Side-chain swaps in a minibinder against a periplasmic heavy metal sensor

The target, a periplasmic heavy metal sensor from Campylobacterota: MKIMRYIIILLLITTLYGDGDKHYREYHINKELSHLNLSKEQNIQIKTILKEFRHNSKEFKNLKEDVEEKRKRLFTQENFDTDELNELNTILDEKAHAIENVFLKEIHMILTPQQRKRFIHYFDDWEVE

The starting binder, 63 residues long: SSLSEFMKGFVIFLLVSFIKADGLDDEEIFQELKDILMNNPDTEEAIEEAIEKAENYLEEKLQ

The two are predicted to dock like this:
Amino acid sequence: MKIMRYIIILLLITTLYGDGDKHYREYHINKELSHLNLSKEQNIQIKTILKEFRHNSKEFKNLKEDVEEKRKRLFTQENFDTDELNELNTILDEKAHAIENVFLKEIHMILTPQQRKRFIHYFDDWEVE
Amino acid sequence: SSLSEFMKGFVIFLLVSFIKADGLDDEEIFQELKDILMNNPDTEEAIEEAIEKAENYLEEKLQ
């Protein structure tokens, strides 16, 4: 049995300092992915969705860099405009949520109900860090 | 603000599925992809690095 949290994070690399739990976790995660059995059509559709997500993630990184430059400018001004800073933070948060929600919705549409449940089980193992 | 850590789980799931769909069952690359995603707190950079690593791996193995 695995306990999630920091002890489990160490077990991802090590266990309570035994190698067995680390190897068990790696094997278990890979086995869970093997059980999803994505069809060839699902793989094609998801590949397209992943390419769009990669593009959107890259555009978001560029937006973050632009916002950082604006924060630097705001810090050098005589009047430190916190309303502008709040607006910049809101823009980033809304964009991040939109990117994530579109991606999740598209993947959800492709997966079967059984595949969705198996994927969520994998998420529990993944967050064991 | 960044994309959530939750998205890293989707990325590794999809990358492993792509590699296995090409008939490659290489636990070393799967662990490497997971390490890339988990060891970089900059989620967007981690995602880009993992996808690039998987693409380079597939190019080497399939060419």
């Amino acid at each position: 049995m695995k306990i999630m949290r920091y002890i489990i994070i160490l077990l991802l690399i090590t266990t309570l300092y035994g190698d067995g739990d680390k190897h068990y976790r790696e094997y278990h995660i890979n086995k869970e992915l093997s059980h999803l059995n994505l069809s060839k059509e699902q793989n094609i559709q998801i590949k397209t969705i992943l390419k769009e997500f990669r593009h959107n993630s890259k555009e978001f990184k560029n937006l973050k860099e632009d916002v950082e430059e604006k924060r630097k400018r705001l810090f050098t001004q005589e009047n430190f405009d916190t309303d502008e800073l709040n607006e910049l933070n809101t823009i980033l948060d809304e964009k991040a949520h939109a990117i994530e929600n579109v991606f999740l919705k598209e993947i959800h549409m492709i997966l079967t109900p059984q595949q969705r449940k198996r994927f969520i089980h994998y998420f529990d193992d993944w967050e064991v860090e | 603000s960044s994309l959530s850590e939750f998205m890293k789980g989707f990325v590794i799931f999809l990358l492993v599925s792509f590699i296995k769909a090409d008939g490659l069952d290489d636990e070393e690359i799967f662990q490497e992809l997971k390490d890339i995603l988990m060891n970089n707190p900059d989620t967007e950079e981690a995602i880009e690095e993992a996808i690039e690593k998987a693409e380079n791996y597939l190019e080497e193995k399939l060419q």

The site was mostly helical. The binder's first helix and the loop before it lay against a hydrophobic surface that included target L50, F53, F103, F119 and F123. Its third helix ran beside the target's basic R54, K61 and K64, while its second reached target N30 and W126.

All structures were computed, and each outcome came from comparing predicted interfaces, with nothing measured. Every design was made from, and judged against, the best one so far, called the template.

1. S2->V changed a serine in the binder's opening loop that only grazed target F60, K64, A96 and E100. The design was expected to be a weaker binder. It could not be placed reliably on the target, and the serine's faint contacts did not explain why, though a branched side chain may have restricted the loop.

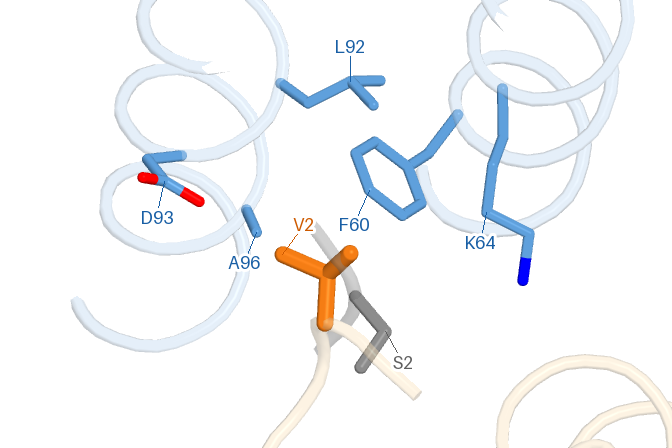
Binder S2->V beside target F60, K64 and A96, with the old side chain in gray, the new one in orange and target residues in blue. These views use one predicted model apiece and draw its polar contacts as dashes; the text follows the consensus of the predictions, so the two can differ.

2. F6->K replaced a first-helix phenylalanine that rested on target F123. This design was expected to be a stronger binder and became the template. The lysine still touched F123 and also reached target E127, probably suiting a spot where hydrophobic surface met an acidic loop. Elsewhere, binder S17 met target L36 and binder D22 formed a hydrogen bond with target N43, while some polar links lapsed, including the salt bridge from binder D42 to target K61.

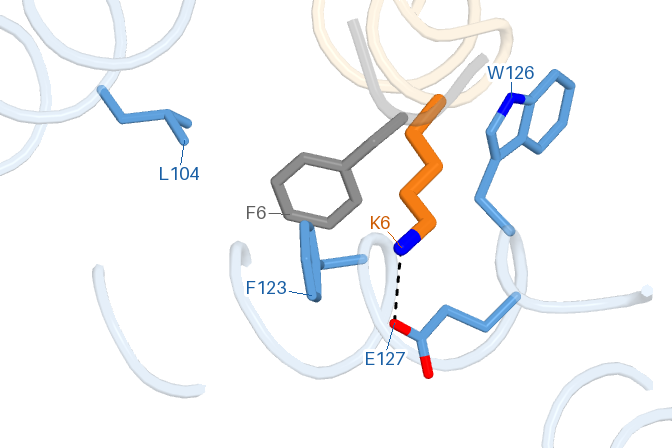
Binder F6->K with target L104, F123, W126 and E127.

3. I51->R altered a third-helix isoleucine that lay against target L50 and R54. A much weaker binder was expected, and no dependable pose emerged. Arginine probably spoiled the hydrophobic fit while bringing a positive charge close to that of target R54.

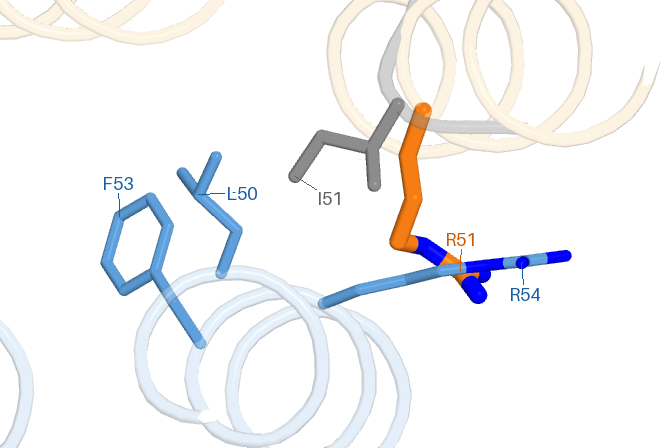
Binder I51->R overlaid on the template's pose, near target L50, F53 and R54.

4. L3->T swapped a loop leucine nestled among target F53, S57, F60, A96, I99 and E100. The result was expected to be a far weaker binder, and its position was uncertain. Threonine, shorter and more polar, likely left this largely hydrophobic pocket underfilled.

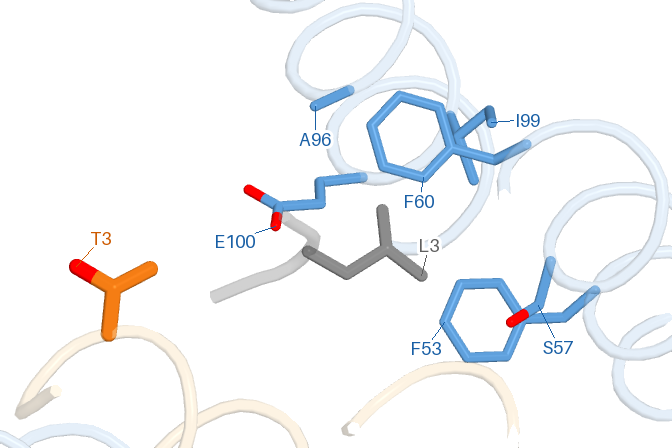
Binder L3->T on the template's pose, among target F53, F60, A96 and I99.

5. E48->W replaced a third-helix glutamate that leaned on target R54 and K58. This design was expected to be a much weaker binder. With no trustworthy pose, the cause was unclear, but the rigid indole may have been too bulky for the space.

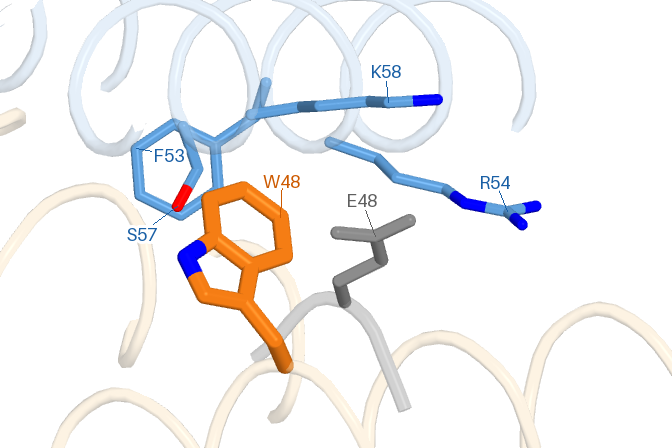
Binder E48->W on the template's pose, facing target R54, S57 and K58.

6. E44->N changed a third-helix glutamate that touched target F60 and formed a salt bridge with target K64. The expectation was a far weaker binder, with no settled placement. Asparagine is neutral and shorter, so it presumably gave up both the charge pairing and some reach.

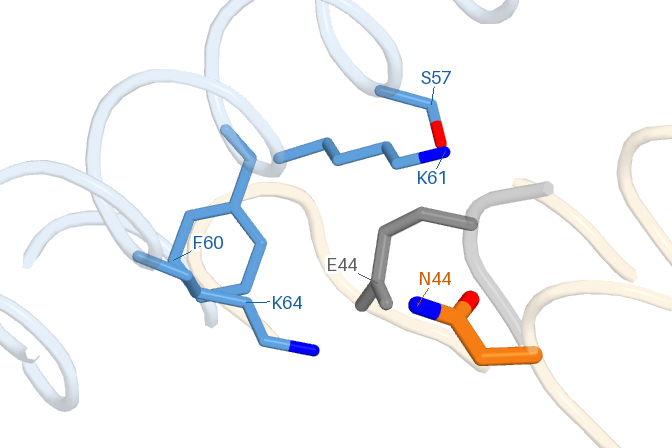
Binder E44->N on the template's pose, near target F60, K61 and K64.

7. D42->L altered a loop aspartate that only brushed target K61. The swap was expected to give a much weaker binder, and the complex could not be modelled with confidence. So slight a contact did not account for this. Aspartate just before a helix often stabilizes its start, so the binder's own fold may have suffered.

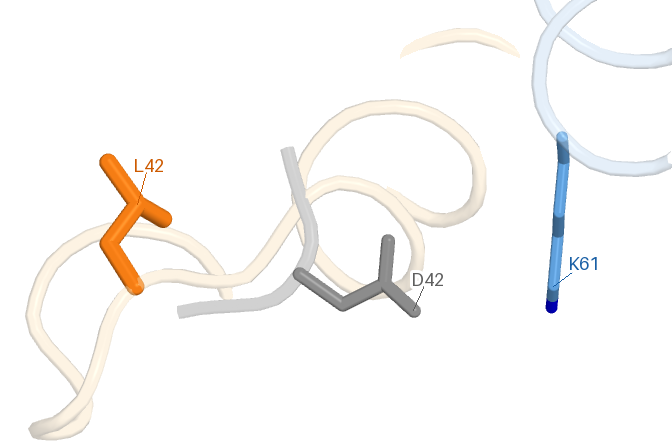
Binder D42->L on the template's pose, beside target K61.

8. E27->S shortened a second-helix glutamate in marginal contact with target N30. A far weaker binder was expected, again without a reliable pose. The contacts offered no explanation, although serine's low preference for helices could have contributed.

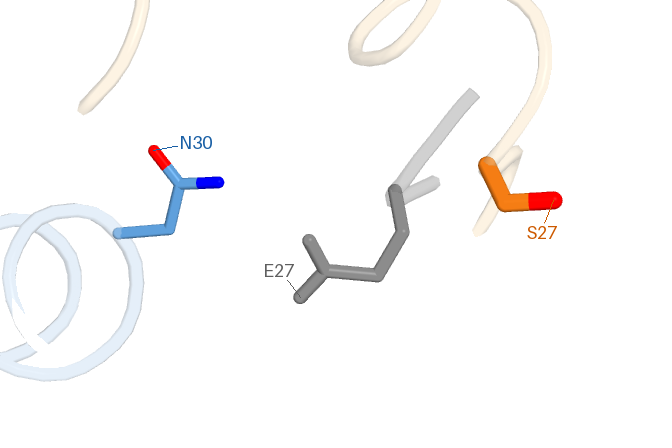
Binder E27->S on the template's pose, beside target N30.

9. L15->W enlarged a first-helix leucine that scarcely reached target L50. The design was expected to be a weaker binder. Tryptophan did settle against L50, but binder L3 lost target F53 and binder F13 lost target R118. The large ring may have gained its contact at the expense of the fit elsewhere.

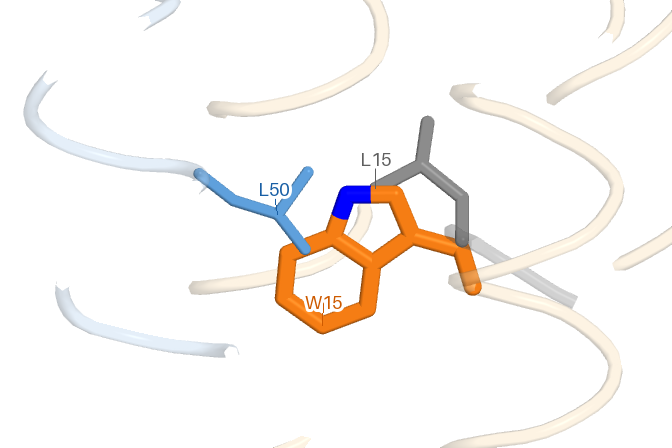
Binder L15->W with target L50.

10. E44->Y put an aromatic ring in place of the glutamate that met target F60 and paired with target K64. It was expected to make a much weaker binder, and no convincing arrangement was found. Since asparagine had fared similarly, the missing negative charge was a likelier common cause than size.

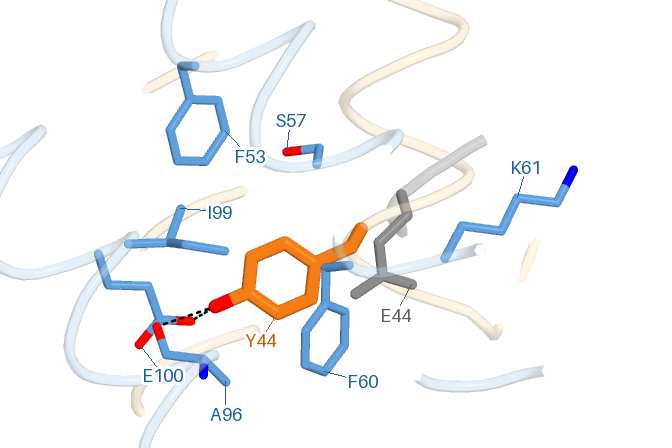
Binder E44->Y with target F53, S57, F60 and K61.

11. L3->N replaced the leucine in the pocket lined by target F53, F60, A96 and I99. The design was expected to be a far weaker binder and lacked a credible pose. Asparagine is close to leucine in shape, so this result, together with threonine's, suggested that the pocket needed a nonpolar occupant.

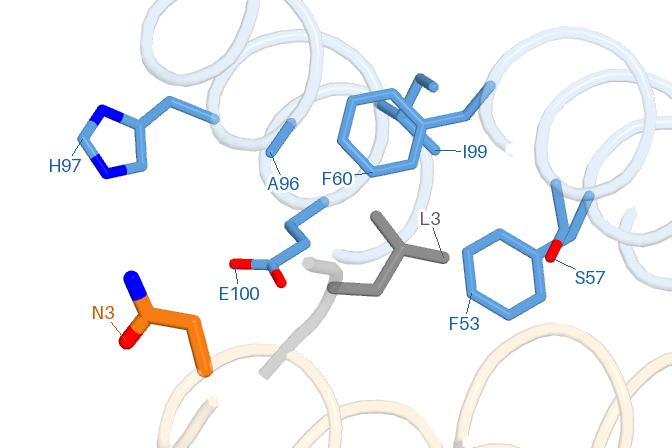
Binder L3->N on the template's pose, among target F53, F60, A96 and I99.

12. E48->I exchanged the glutamate lying on target R54 and K58 for a branched hydrocarbon. A much stronger binder was expected, and this design, which retained binder K6, became the template. Isoleucine kept those contacts and added target S57, which binder L3 relinquished, while binder E52 formed a salt bridge with target K58. A compact nonpolar group probably fitted the aliphatic stems of the basic residues, where tryptophan had been too large.

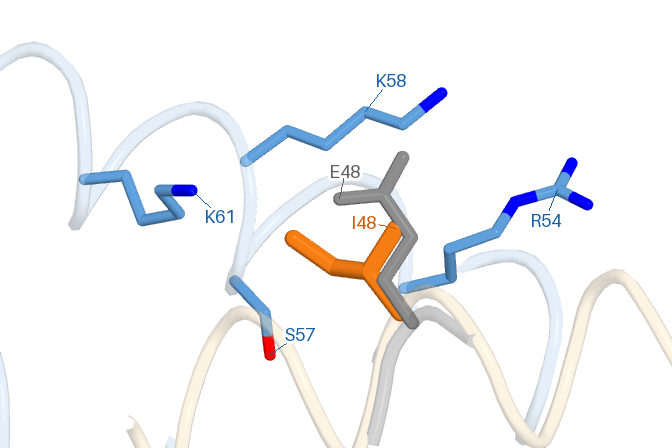
Binder E48->I with target R54, S57, K58 and K61.

13. F10->V trimmed a first-helix phenylalanine that contacted target F103, L104, F119 and F123. The design was expected to be about as strong a binder as the template, which was kept. Valine lost L104 but held the rest, and binder V11 picked up target F103, so neighboring packing may have made up for the smaller side chain.

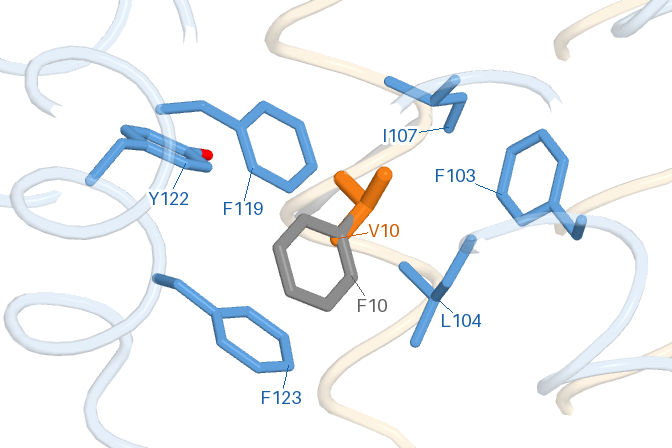
Binder F10->V with target F103, L104, F119 and F123.

14. M7->R replaced a first-helix methionine set among target F53, E100, F103 and L104. This was expected to be a far weaker binder. Arginine formed a salt bridge with E100 but lost the hydrophobic contacts, the pose shifted, and binder L14 parted from target I46. The charge pair apparently could not repay the loss of central packing.

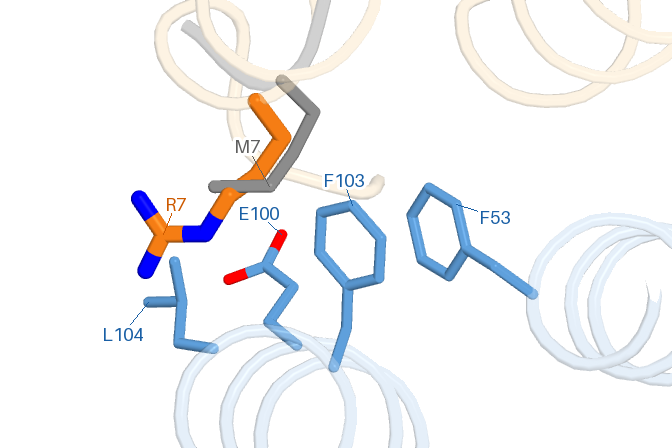
Binder M7->R with target F53, E100, F103 and L104.

15. E55->D shortened a third-helix glutamate that touched target K51 and paired with target R54. Neither a stronger nor a weaker binder was expected, and the template stood. Aspartate made its salt bridge with K51 instead, and binder E52 lost its bridge to target K58. This basic stretch seemed to offer a partner to an acid of either length.

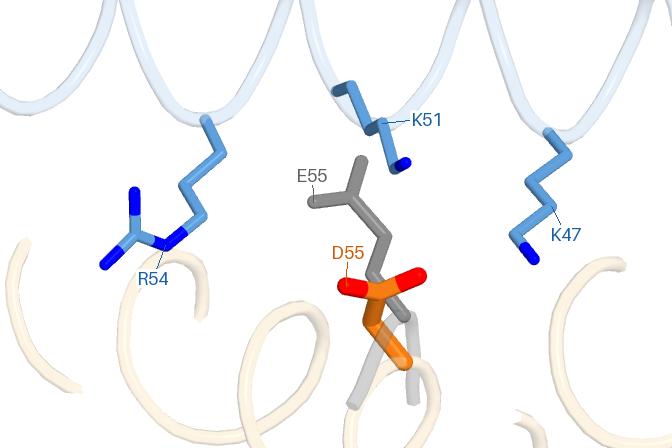
Binder E55->D with target K47, K51 and R54.

16. F13->R changed a first-helix phenylalanine that lay against target L33, L36, F119 and Y122. The design was expected to be a comparable binder and was not carried forward. Arginine kept L33 and Y122, and binder F10 also reached target Y122. The position was perhaps open enough for the arginine's stem to pack while its charge stayed in water.

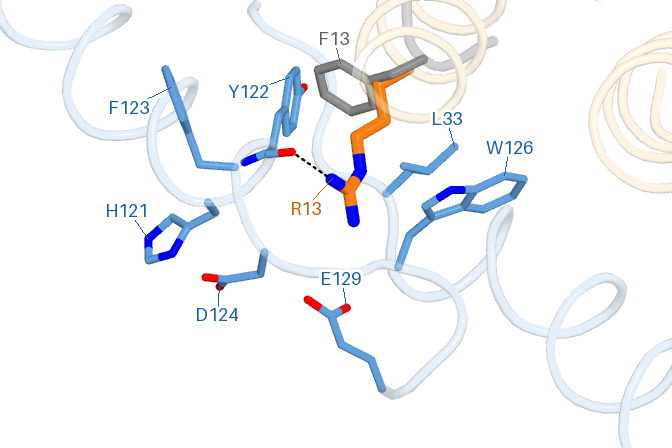
Binder F13->R with target L33, Y122, D124 and W126.

17. F18->V reduced a first-helix phenylalanine that rested on target K47 and L50. The swap was expected to yield a stronger binder and entered the template. Valine touched target I46 and K47, binder S17 gained a hydrogen bond to the backbone of target L36, and binder K20 met target H35, although binder F13 lost target L33. The smaller side chain may have let this end of the helix sit closer to the target's loop.

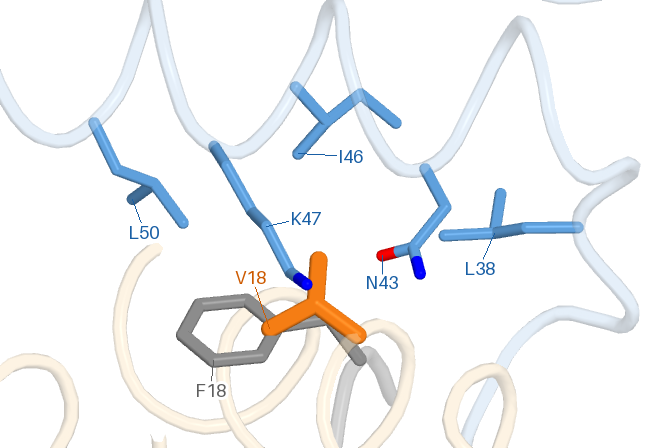
Binder F18->V with target L38, N43, I46, K47 and L50.

18. D22->F replaced a first-helix aspartate that had a hydrogen bond to target N43 and a salt bridge to target K47. A binder of similar strength was expected, so the aspartate stayed. Phenylalanine lay along target K40 and K47, and binder F10 gained target F103, but the hydrogen bond from binder S17 disappeared. New packing seemed roughly to balance the lost polar links.

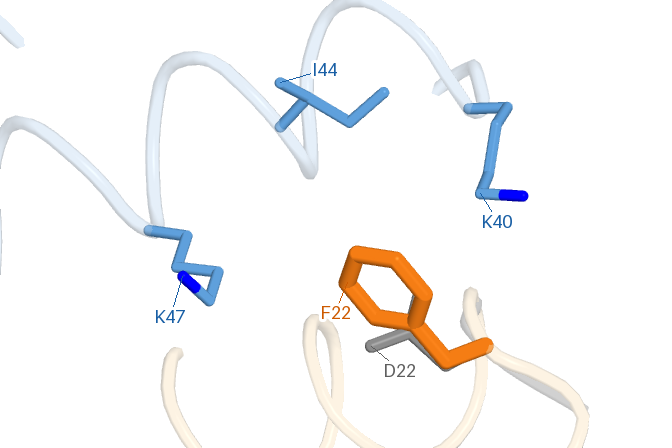
Binder D22->F near target K40, I44 and K47, with the template overlaid on the new pose.

The best design combined F6->K/E48->I/F18->V. Its interface was predicted with confidence, and it was expected to be a far stronger binder than the start.

Its sequence: SSLSEKMKGFVIFLLVSVIKADGLDDEEIFQELKDILMNNPDTEEAIIEAIEKAENYLEEKLQ

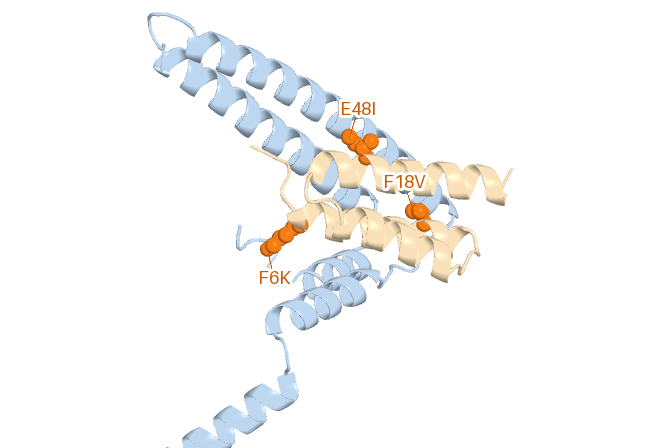
The final complex, with the target in pale blue, the binder in pale orange and the side chains that differ from the start as orange spheres.

The predictions favored a hydrophobic center, with binder L3 in the pocket around target F53, F60 and I99, binder M7 against target F53 and F103, and binder I51 beside target L50. The polar or charged replacements tried at these positions were all very costly. Binder L14 also lay on the hydrophobic surface but was never varied.

Around that center, the predictions favored compact nonpolar side chains at binder positions 48 and 18, lysine over phenylalanine at position 6, and glutamate at position 44, facing target K64. Binder positions 10, 13, 22 and 55 each tolerated the one alternative tried. The changes to avoid were tryptophan at binder position 15 or 48 and the swaps tried at binder S2, E27 and D42, residues that mattered more than their light contacts suggested.